The target is ribosomal protein S17 from Acrasis kona, or possibly one domain of it: MTNQRTSLIGRTLNILYKNYRGVVEKRRITIMSTFEGKTEYHPTHQQFIKAHYHERNDTRDFAVDDIIQFEFEEE

The starting design is an antibody Fv: VH: EVQLVESGGGLVQPGGSLRLSCAASGFTFSDYEMNWVRQAPGKGLEWVANISILLGATYYVDSVRGRFTISRDNAKNSLYLQMNSLRAEDTAVYYCARDRSPTWEIGTNGILYWGQGTLVTVSS VL: DIQMTQSPSTLSASVGDRVTITCRASQSIGSLLAWYQQKPRKAPKLLIYKASTLESGVPSRFSGSGSGTEFTLTISSLQPDDFATYYCQQVYGNVWTFGGGTKVEIK

The two are predicted to dock like this:
């Protein structure tokens, strides 16, 4: 892979994700894009993954630092 | 026949800098998250830094954050640790370390492969 | 950072003894804990991951248990090769932490 961001777009991951309340749940996401910035729940400048959230069938922003563990789904 | 070979250790004065290298072979380097772990003489293990395959994110123990930089060059199968503003308490054997699986299966983390270590001595 | 408190720091035992080492996390880490063995002047060896799963090639006399904040490594019948220092490590967050170690010495 020559560019890690480009290689990740379209990939599906299972992640253990810690939400803003500290609750950890497994989530299935497909990566759409990445960005750096701040959000309502993340006031410090950091990396995010914008992804399709399969369990809710919508688009969500996931802070990379809140991904405790992840695994790629095999294609 | 996974191999990790560290180099770049040595004697340096407080406030100085060193760059550690780790040459990797026997596996597809770019598939694995990599770690540095250190051990001061006669003391326990201390995890130092990690570089993730997820967006190249890097993480550090508090005592080195802002002074050490972990990086990798996948084309050269090499892991690096740039160490700046060195202190006496940074004296340790530094290990290059690879996790047990090529992609993280959730819950299966553990450092399976370790290099031989390279000694860093920070002394005036 | 998650603190890992390992006890005892040293224990003396004889060949054939049952040895128990404990590790306590400052917050719940689920089962995201590994155990290592280290002999003098050698790199550590992974024994157990996911709190209770033996790594390939590790003798069955080693076992791990626990979840949440309390974890145990057990050696059911200590062998001469088992005199070493043992470390737990949490792998829950982005910053990983080793316990302080337990040196198992010959009595």
């Amino acid at each position: 892979m020559t560019n890690q961001r480009t290689s990740l777009i379209g990939r599906t991951l299972n992640i253990l994700y810690k939400n803003y309340r500290g609750v950890v749940e497994k989530r299935r996401i497909t990566i759409m894009s990445t960005f750096e910035g701040k959000t309502e729940y993340h006031p410090t400048h950091q990396q995010f993954i914008k992804a399709h959230y399969h369990e809710r069938n919508d688009t969500r922003d996931f802070a990379v630092d809140d991904i405790i563990q992840f695994e790629f789904e095999e294609e | 026949e996974v191999q990790l070979v560290e180099s770049g250790g040595g004697l340096v004065q407080p406030g100085g800098s060193l760059r550690l290298s780790c040459a990797a072979s026997g596996f597809t380097f770019s598939d694995y998250e990599m770690n540095w772990v250190r051990q001061a003489p006669g003391k326990g293990l201390e995890w130092v830094a990690n570089i993730s395959i997820l967006l190249g994110a890097t993480y550090y123990v508090d005592s080195v954050r802002g002074r050490f930089t972990i990086s990798r060059d996948n084309a050269k199968n090499s892991l690096y640790l740039q160490m700046n503003s060195l202190r006496a308490e940074d004296t340790a054997v530094y290990y290059c370390a690879r996790d047990r699986s090529p992609t993280w299966e959730i819950g299966t983390n553990g450092i399976l492969y370790w290099g031989q270590g390279t000694l860093v001595t920070v002394s005036s | 950072d998650i603190q890992m408190t390992q006890s005892p720091s040293t224990l003396s035992a004889s060949v054939g003894d049952r040895v128990t080492i404990t590790c306590r996390a400052s917050q719940s880490i689920g089962s995201l804990l590994a155990w290592y063995q280290q002999k003098p002047r050698k790199a550590p060896k992974l024994l157990i991951y996911k709190a209770s799963t033996l790594e390939s090639g590790v003798p069955s006399r080693f076992s791990g248990s626990g979840s949440g904040t309390e974890f145990t490594l057990t050696i059911s019948s200590l062998q001469p090769d088992d005199f070493a220092t043992y470390y737990c490590q949490q792998v829950y967050g982005n910053v990983w932490t080793f316990g302080g170690g337990t040196k198992v010495e010959i009595k």

All structures and binding outcomes here come from prediction, not measurement. Residues are numbered sequentially along each chain, not by an antibody scheme.

The starting design sits along the target strand running from Ile68 to Phe72. Heavy-chain Ile106 lies across this strand and target residues Asn14 to Leu16, making a backbone hydrogen bond to Glu71. Heavy-chain Ile53, Leu54 and Leu55 cover a mostly nonpolar target patch that includes Ile49, Val64, Ile67, Phe70 and Phe72. The light chain meets target Ile68 and Gln69, and both chains hydrogen-bond to target Asp65.

## Variant 1

The variant with heavy-chain T103G and light-chain L32F/G93L is predicted to bind more tightly than the starting design. Heavy-chain Thr103 rests against target Phe72, whereas glycine forms a backbone-to-backbone hydrogen bond with it, perhaps because the loop can approach more closely. The larger light-chain Phe32 keeps target Gln69 and also reaches Leu16, while light-chain Leu93 gives target Ile68 a nonpolar partner where glycine offers none.

Light-chain Tyr92 gains a backbone hydrogen bond to target Gln69 as heavy-chain Asn109 loses its bond to that residue, and heavy-chain Tyr59 settles against target Asp65. No single mutation can take the credit, and all three carry forward as the current lead.

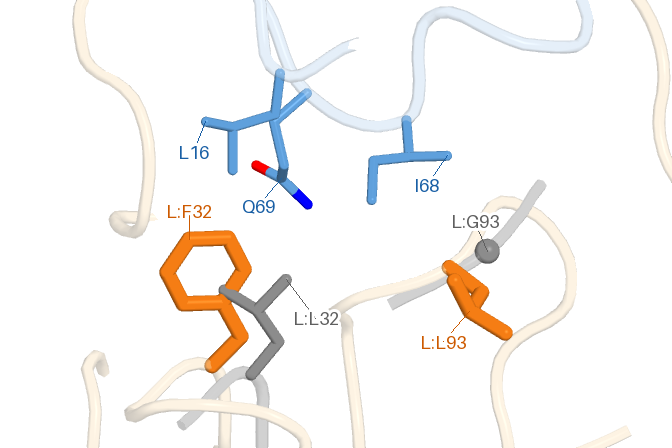
Light-chain L32F/G93L beside target Leu16, Ile68 and Gln69, with old side chains in gray, new ones in orange and target residues in blue. These views use one predicted model apiece and draw its polar contacts as dashes; the text goes by what most predictions agree on, which may be fewer bonds.

## Variant 2

With heavy-chain E33L and light-chain Y92V, the modelled complex seems far more loosely bound than the current lead. Light-chain Tyr92 lies against target Ile68 and makes a backbone hydrogen bond to Gln69, but the short valine only grazes them. Heavy-chain position 33 gives up just a faint contact with target Phe70, so the missing tyrosine is the likelier cause.

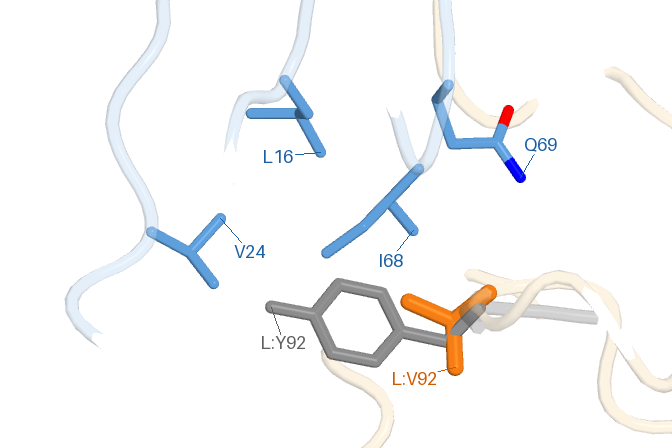
Light-chain Y92V with target Leu16, Val24, Ile68 and Gln69.

## Variant 3

With heavy-chain I106P and light-chain Y92F in place, predicted binding is much weaker, and the Fv cannot be placed reliably. Proline lacks a backbone NH and constrains the loop, which could undo both the isoleucine's broad packing and its hydrogen bond to target Glu71. The effect of removing the tyrosine hydroxyl cannot be separated out.

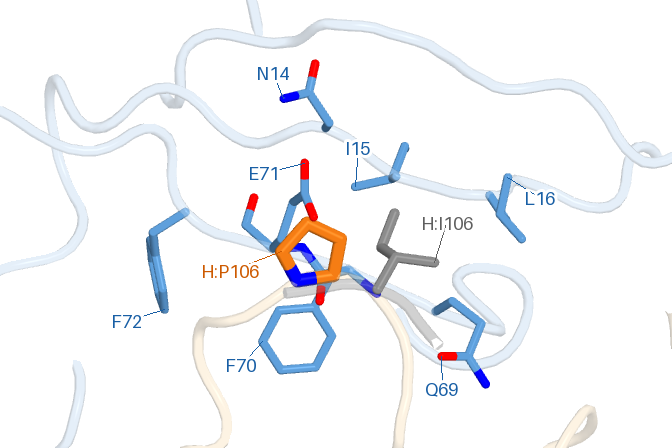
Heavy-chain I106P laid onto the earlier pose, with target Asn14 to Leu16 and Gln69 to Phe72.

## Variant 4

Predicted affinity for heavy-chain G56N/W104V is improved, and this variant becomes the current lead. Heavy-chain Trp104 leans on target Phe72, while valine only brushes Glu71. Position 56 has no lasting target contact before or after, so the contacts do not explain the gain.

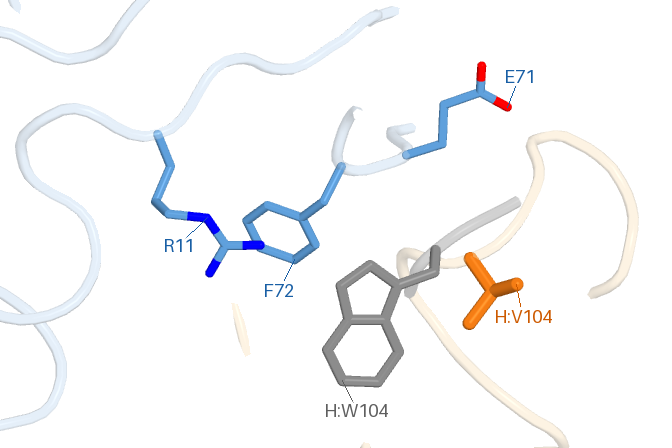
Heavy-chain W104V with target Arg11, Glu71 and Phe72.

## Variant 5

Heavy-chain T58I/D99T brings a large predicted loss in binding. Neither position holds a steady contact with the target in either form, but neighbouring heavy-chain Tyr59 stops packing against target Asp65. The mutations may act indirectly, by altering how the binding loops are supported.

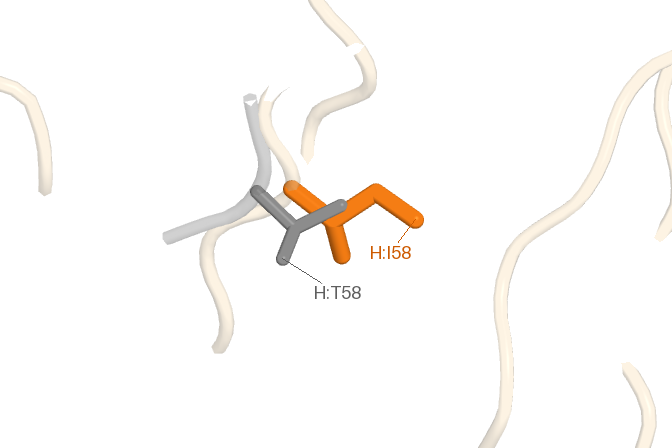
Heavy-chain T58I, with no target residue near enough to draw.

## Variant 6

The variant with heavy-chain F29V/T58I and light-chain G30L is expected to bind less tightly than the current lead. Both heavy-chain positions stay off the target, and light-chain Leu30 just reaches target Leu16. Heavy-chain Leu55 picks up target Ile49, but heavy-chain Tyr59 again loses its packing on target Asp65. That loss recurs with T58I, which casts suspicion on the mutation without isolating it.

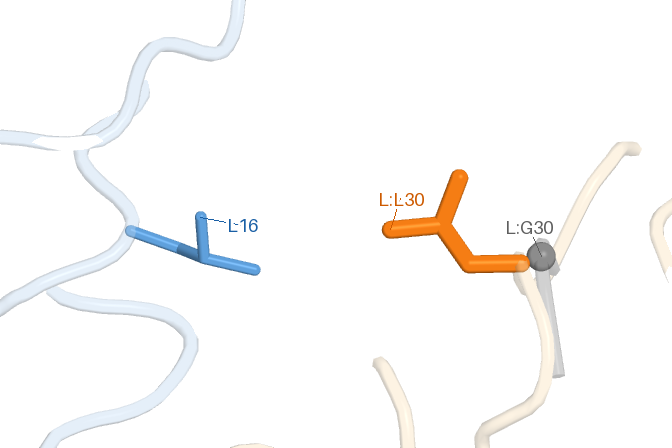
Light-chain G30L beside target Leu16.

## Variant 7

With heavy-chain G103E/I106E and light-chain Y92L, the computed complex looks much looser and has no dependable arrangement. In the current lead, these positions make backbone hydrogen bonds to target Phe72, Glu71 and Gln69, respectively. The new glutamates would bring negative charge near target Glu71 and the nonpolar Leu16 and Phe70, probably a poor match.

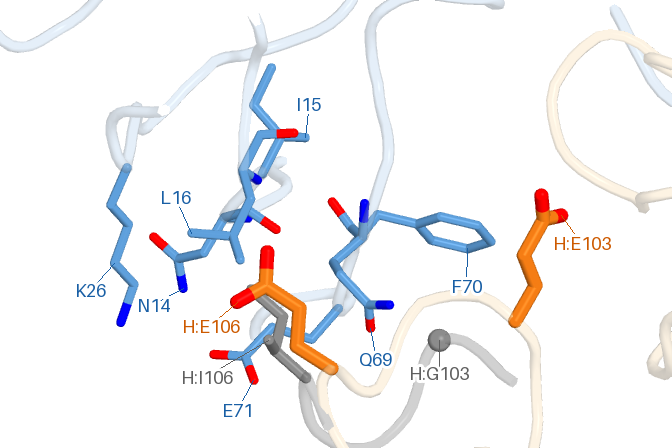
Heavy-chain G103E/I106E laid onto the earlier pose, with target Asn14 to Leu16, Lys26 and Gln69 to Glu71.

## Variant 8

With heavy-chain I53S/L54I/L55W in place, modelled binding is far weaker, and no clear binding mode emerges. The original trio covers the target patch around Ile49, Val64 and Phe70. Serine removes nonpolar surface, isoleucine moves a branch point and tryptophan adds bulk, any of which could spoil the fit.

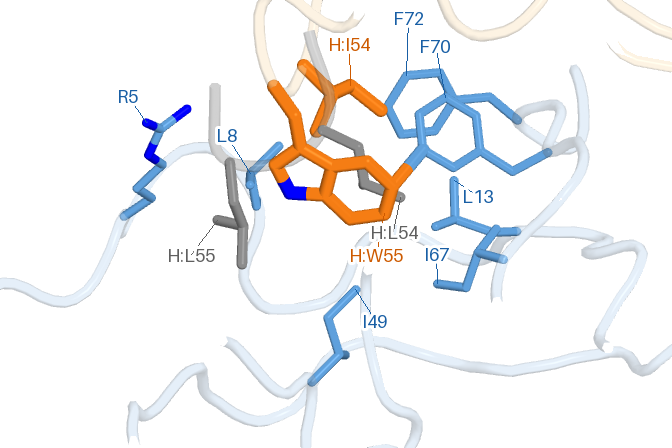
Heavy-chain L54I/L55W with target residues including Leu8, Ile49, Ile67 and Phe70.

## Variant 9

Predicted affinity for heavy-chain S52L/I106R with light-chain F32V is severely compromised, and the Fv's placement is uncertain. Arginine puts a long, charged side chain where isoleucine fits against target Leu16 and Phe70, and valine removes the ring that spans target Leu16 and Gln69. Heavy-chain Ser52 only skims target Phe70, so leucine might crowd that spot.

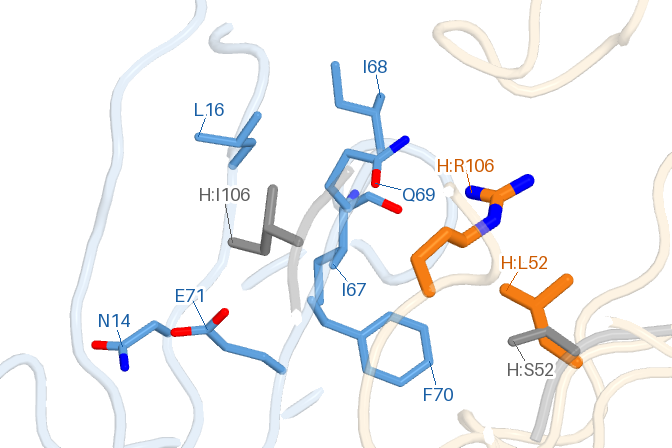
Heavy-chain S52L/I106R laid onto the earlier pose, with target Asn14, Leu16 and Ile67 to Glu71.

## Variant 10

For heavy-chain I106R with light-chain F32T, the computed result is a large loss in binding. Of the isoleucine's target contacts, arginine keeps only Phe70, while threonine loses target Leu16 and hardly meets Gln69. The backbone hydrogen bonds from heavy-chain Gly103 and light-chain Tyr92 also disappear, suggesting that this packing helps hold both loops against the target strand.

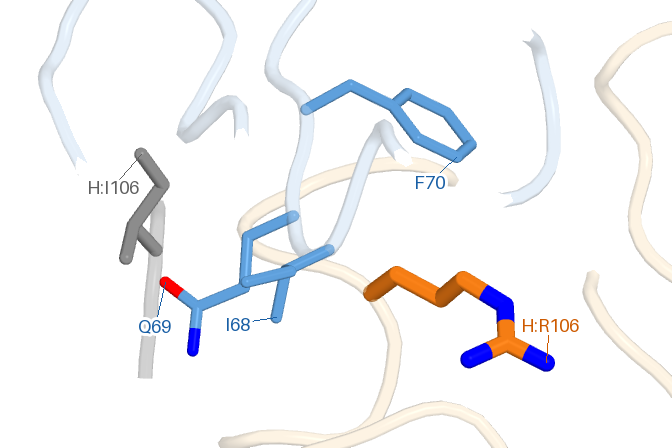
Heavy-chain I106R with target Ile68, Gln69 and Phe70, the old binder laid onto the new pose.

## Variant 11

The variant with heavy-chain I53T and light-chain F32L is predicted to bind far less tightly, with no trustworthy pose. Threonine offers target Phe70 a smaller, more polar partner than isoleucine. Light-chain Leu32 restores the starting residue, which reaches target Gln69 but not Leu16 in that design. Since the starting design docks with leucine there, I53T may matter more.

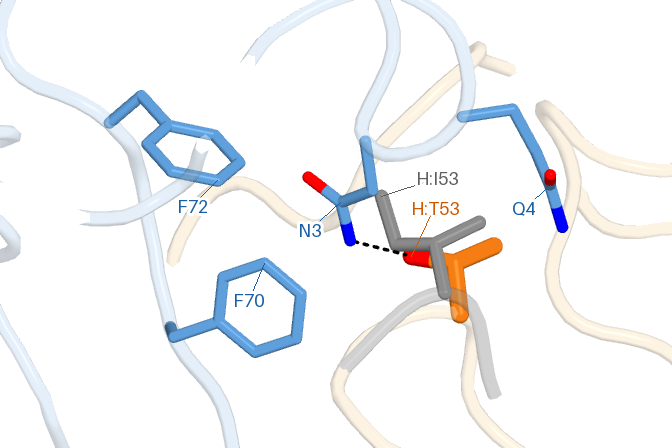
Heavy-chain I53T with target Asn3, Gln4, Phe70 and Phe72.

## Variant 12

With heavy-chain L55Y/G107S, the predicted complex seems much more loosely bound, and its geometry is unresolved. In the current lead, heavy-chain Leu55 nestles among target Leu8, Thr34, Gln47 and Val64, where a tyrosine ring may not fit. Heavy-chain Gly107 makes a backbone hydrogen bond to target Gln69, an approach that even a small side chain could hinder.

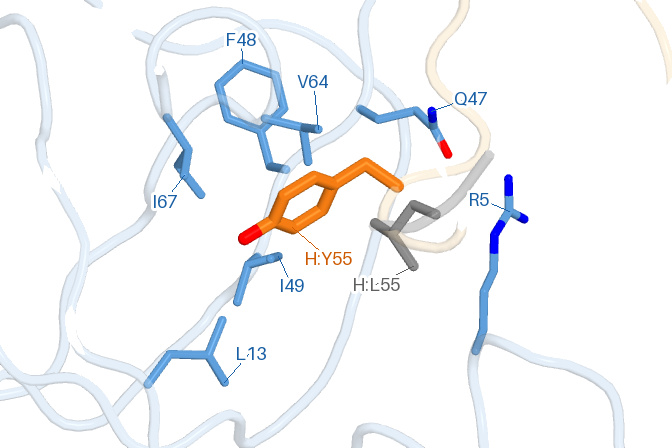
Heavy-chain L55Y laid onto the earlier pose, with target residues including Arg5, Gln47, Ile49 and Val64.

## Variant 13

With heavy-chain S52D/G107L and light-chain L93R in place, expected binding is far weaker, and the Fv finds no convincing position. Leucine adds bulk where glycine bonds to target Gln69. Aspartate and arginine introduce charges beside target Phe70 and Ile68, respectively, and neither nonpolar side chain is likely to welcome them.

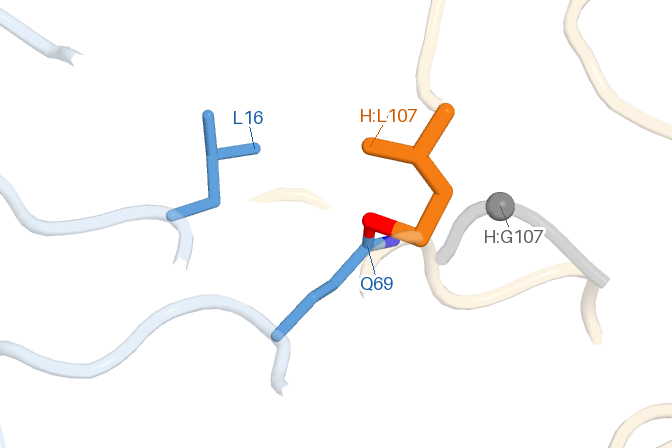
Heavy-chain G107L with target Leu16 and Gln69.

## Variant 14

Computed affinity for heavy-chain E33K with light-chain G30L is improved, and both mutations join the current lead. Lysine drops the glutamate's faint contact with target Phe70, and leucine adds a slight one with target Leu16. These small changes do not explain the gain. G30L also appears in the weaker variant 6, so its own effect is unclear. Lysine might suit the target's acidic residues at a distance, but no salt bridge appears.

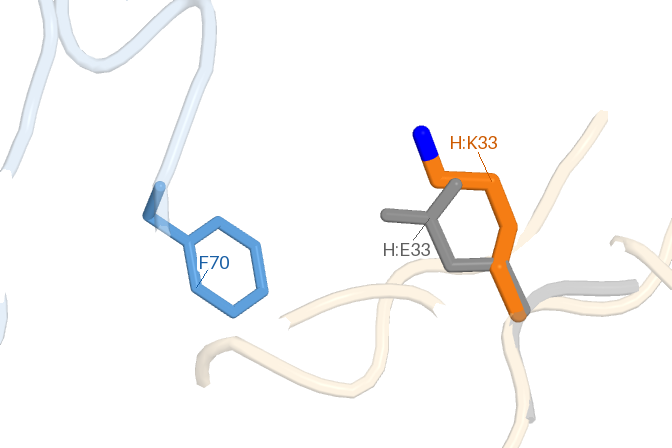
Heavy-chain E33K near target Phe70.

## Variant 15

Heavy-chain I106S with light-chain Y92L causes a steep drop in predicted binding, and the Fv docks differently. Serine merely grazes target Ile68, in place of the isoleucine's broad contact across two strands. Light-chain residue 92 leaves target Ile68 and Gln69 for Leu8, Phe70 and Phe72, contacts that probably reflect the shifted pose more than a good local fit.

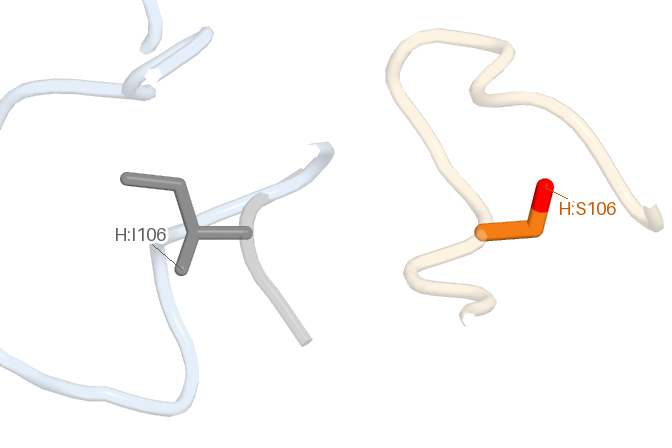
Heavy-chain I106S, the old binder laid onto the new pose, with no target residue near enough to draw.

## Variant 16

The variant with heavy-chain V104E and light-chain Y92F is modelled as binding far less tightly than the current lead. The pose again differs, with light-chain Phe92 against target Leu8, Phe70 and Phe72. Heavy-chain residue 104 trades glancing contacts with target Glu71 and Phe72 for one with Ile68. Repulsion from target Glu71, loss of the tyrosine hydroxyl, or both could be responsible.

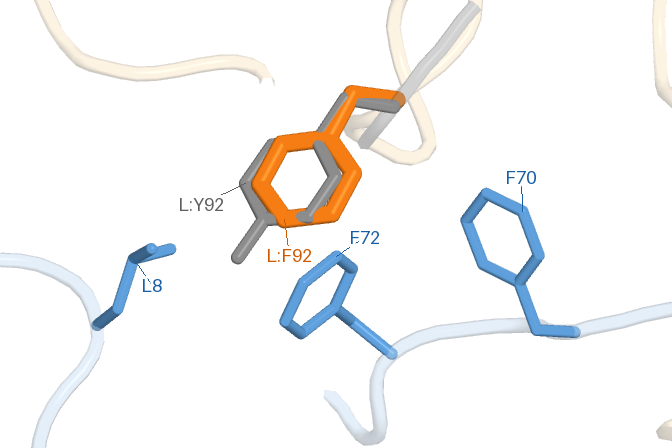
Light-chain Y92F with target Leu8, Phe70 and Phe72, the old binder laid onto the new pose.

## Variant 17

With heavy-chain L55E/G107D, the complex is predicted to be far looser, with no well-defined pose. Glutamate replaces a leucine that lies against target Leu8 and Val64, and nearby target Arg5 apparently does not make up for it. Aspartate adds both size and charge at the glycine that bonds to target Gln69.

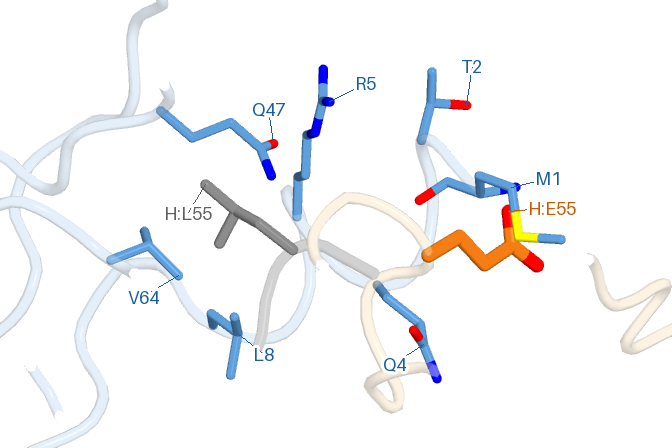
Heavy-chain L55E laid onto the earlier pose, with target residues including Arg5, Leu8, Gln47 and Val64.

## The final design and what the target favors

The best design overall is variant 14: VH: EVQLVESGGGLVQPGGSLRLSCAASGFTFSDYKMNWVRQAPGKGLEWVANISILLNATYYVDSVRGRFTISRDNAKNSLYLQMNSLRAEDTAVYYCARDRSPGVEIGTNGILYWGQGTLVTVSS VL: DIQMTQSPSTLSASVGDRVTITCRASQSILSFLAWYQQKPRKAPKLLIYKASTLESGVPSRFSGSGSGTEFTLTISSLQPDDFATYYCQQVYLNVWTFGGGTKVEIK

It carries heavy-chain E33K/G56N/T103G/W104V and light-chain G30L/L32F/G93L. Its predicted binding is far stronger than that of the starting design, and its interface is modelled with confidence.

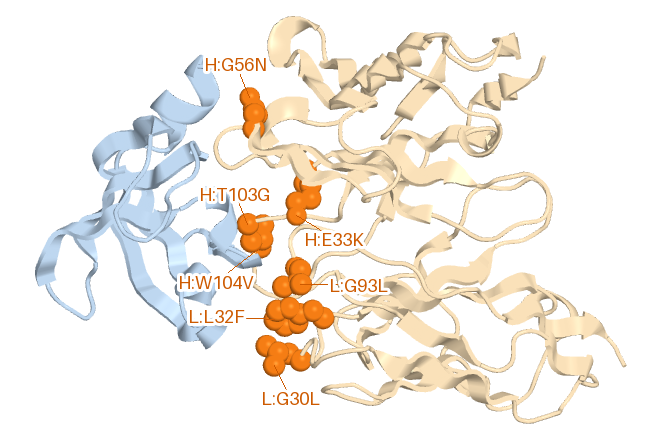
The whole final complex, with the target in pale blue, the binder in pale orange and side chains that differ from the start as orange spheres.

The predictions favor backbone hydrogen bonds along the target's Ile68 to Phe72 strand, surrounded by nonpolar packing. Heavy-chain Gly103 and Ile106 bond to target Phe72 and Glu71, while heavy-chain Gly107 and light-chain Val91 and Tyr92 bond to target Gln69. The preferred set has glycines at heavy-chain 103 and 107, a branched nonpolar isoleucine at heavy-chain 106, an aromatic light-chain Phe32 over target Leu16, and light-chain Tyr92 and Leu93 around target Ile68. Aliphatic heavy-chain Ile53, Leu54 and Leu55 cover the adjoining patch, and heavy-chain Tyr59 and light-chain Asn94 supply polar partners for target Asp65.

The predictions disfavor variants that put charged, polar or aromatic residues in the aliphatic positions, add a side chain at heavy-chain 107, or replace heavy-chain Ile106, heavy-chain Thr58 or light-chain Tyr92. Every variant combines mutations, so these single-position preferences are inferences. The predicted gains come from keeping the central contacts intact and changing the residues around them.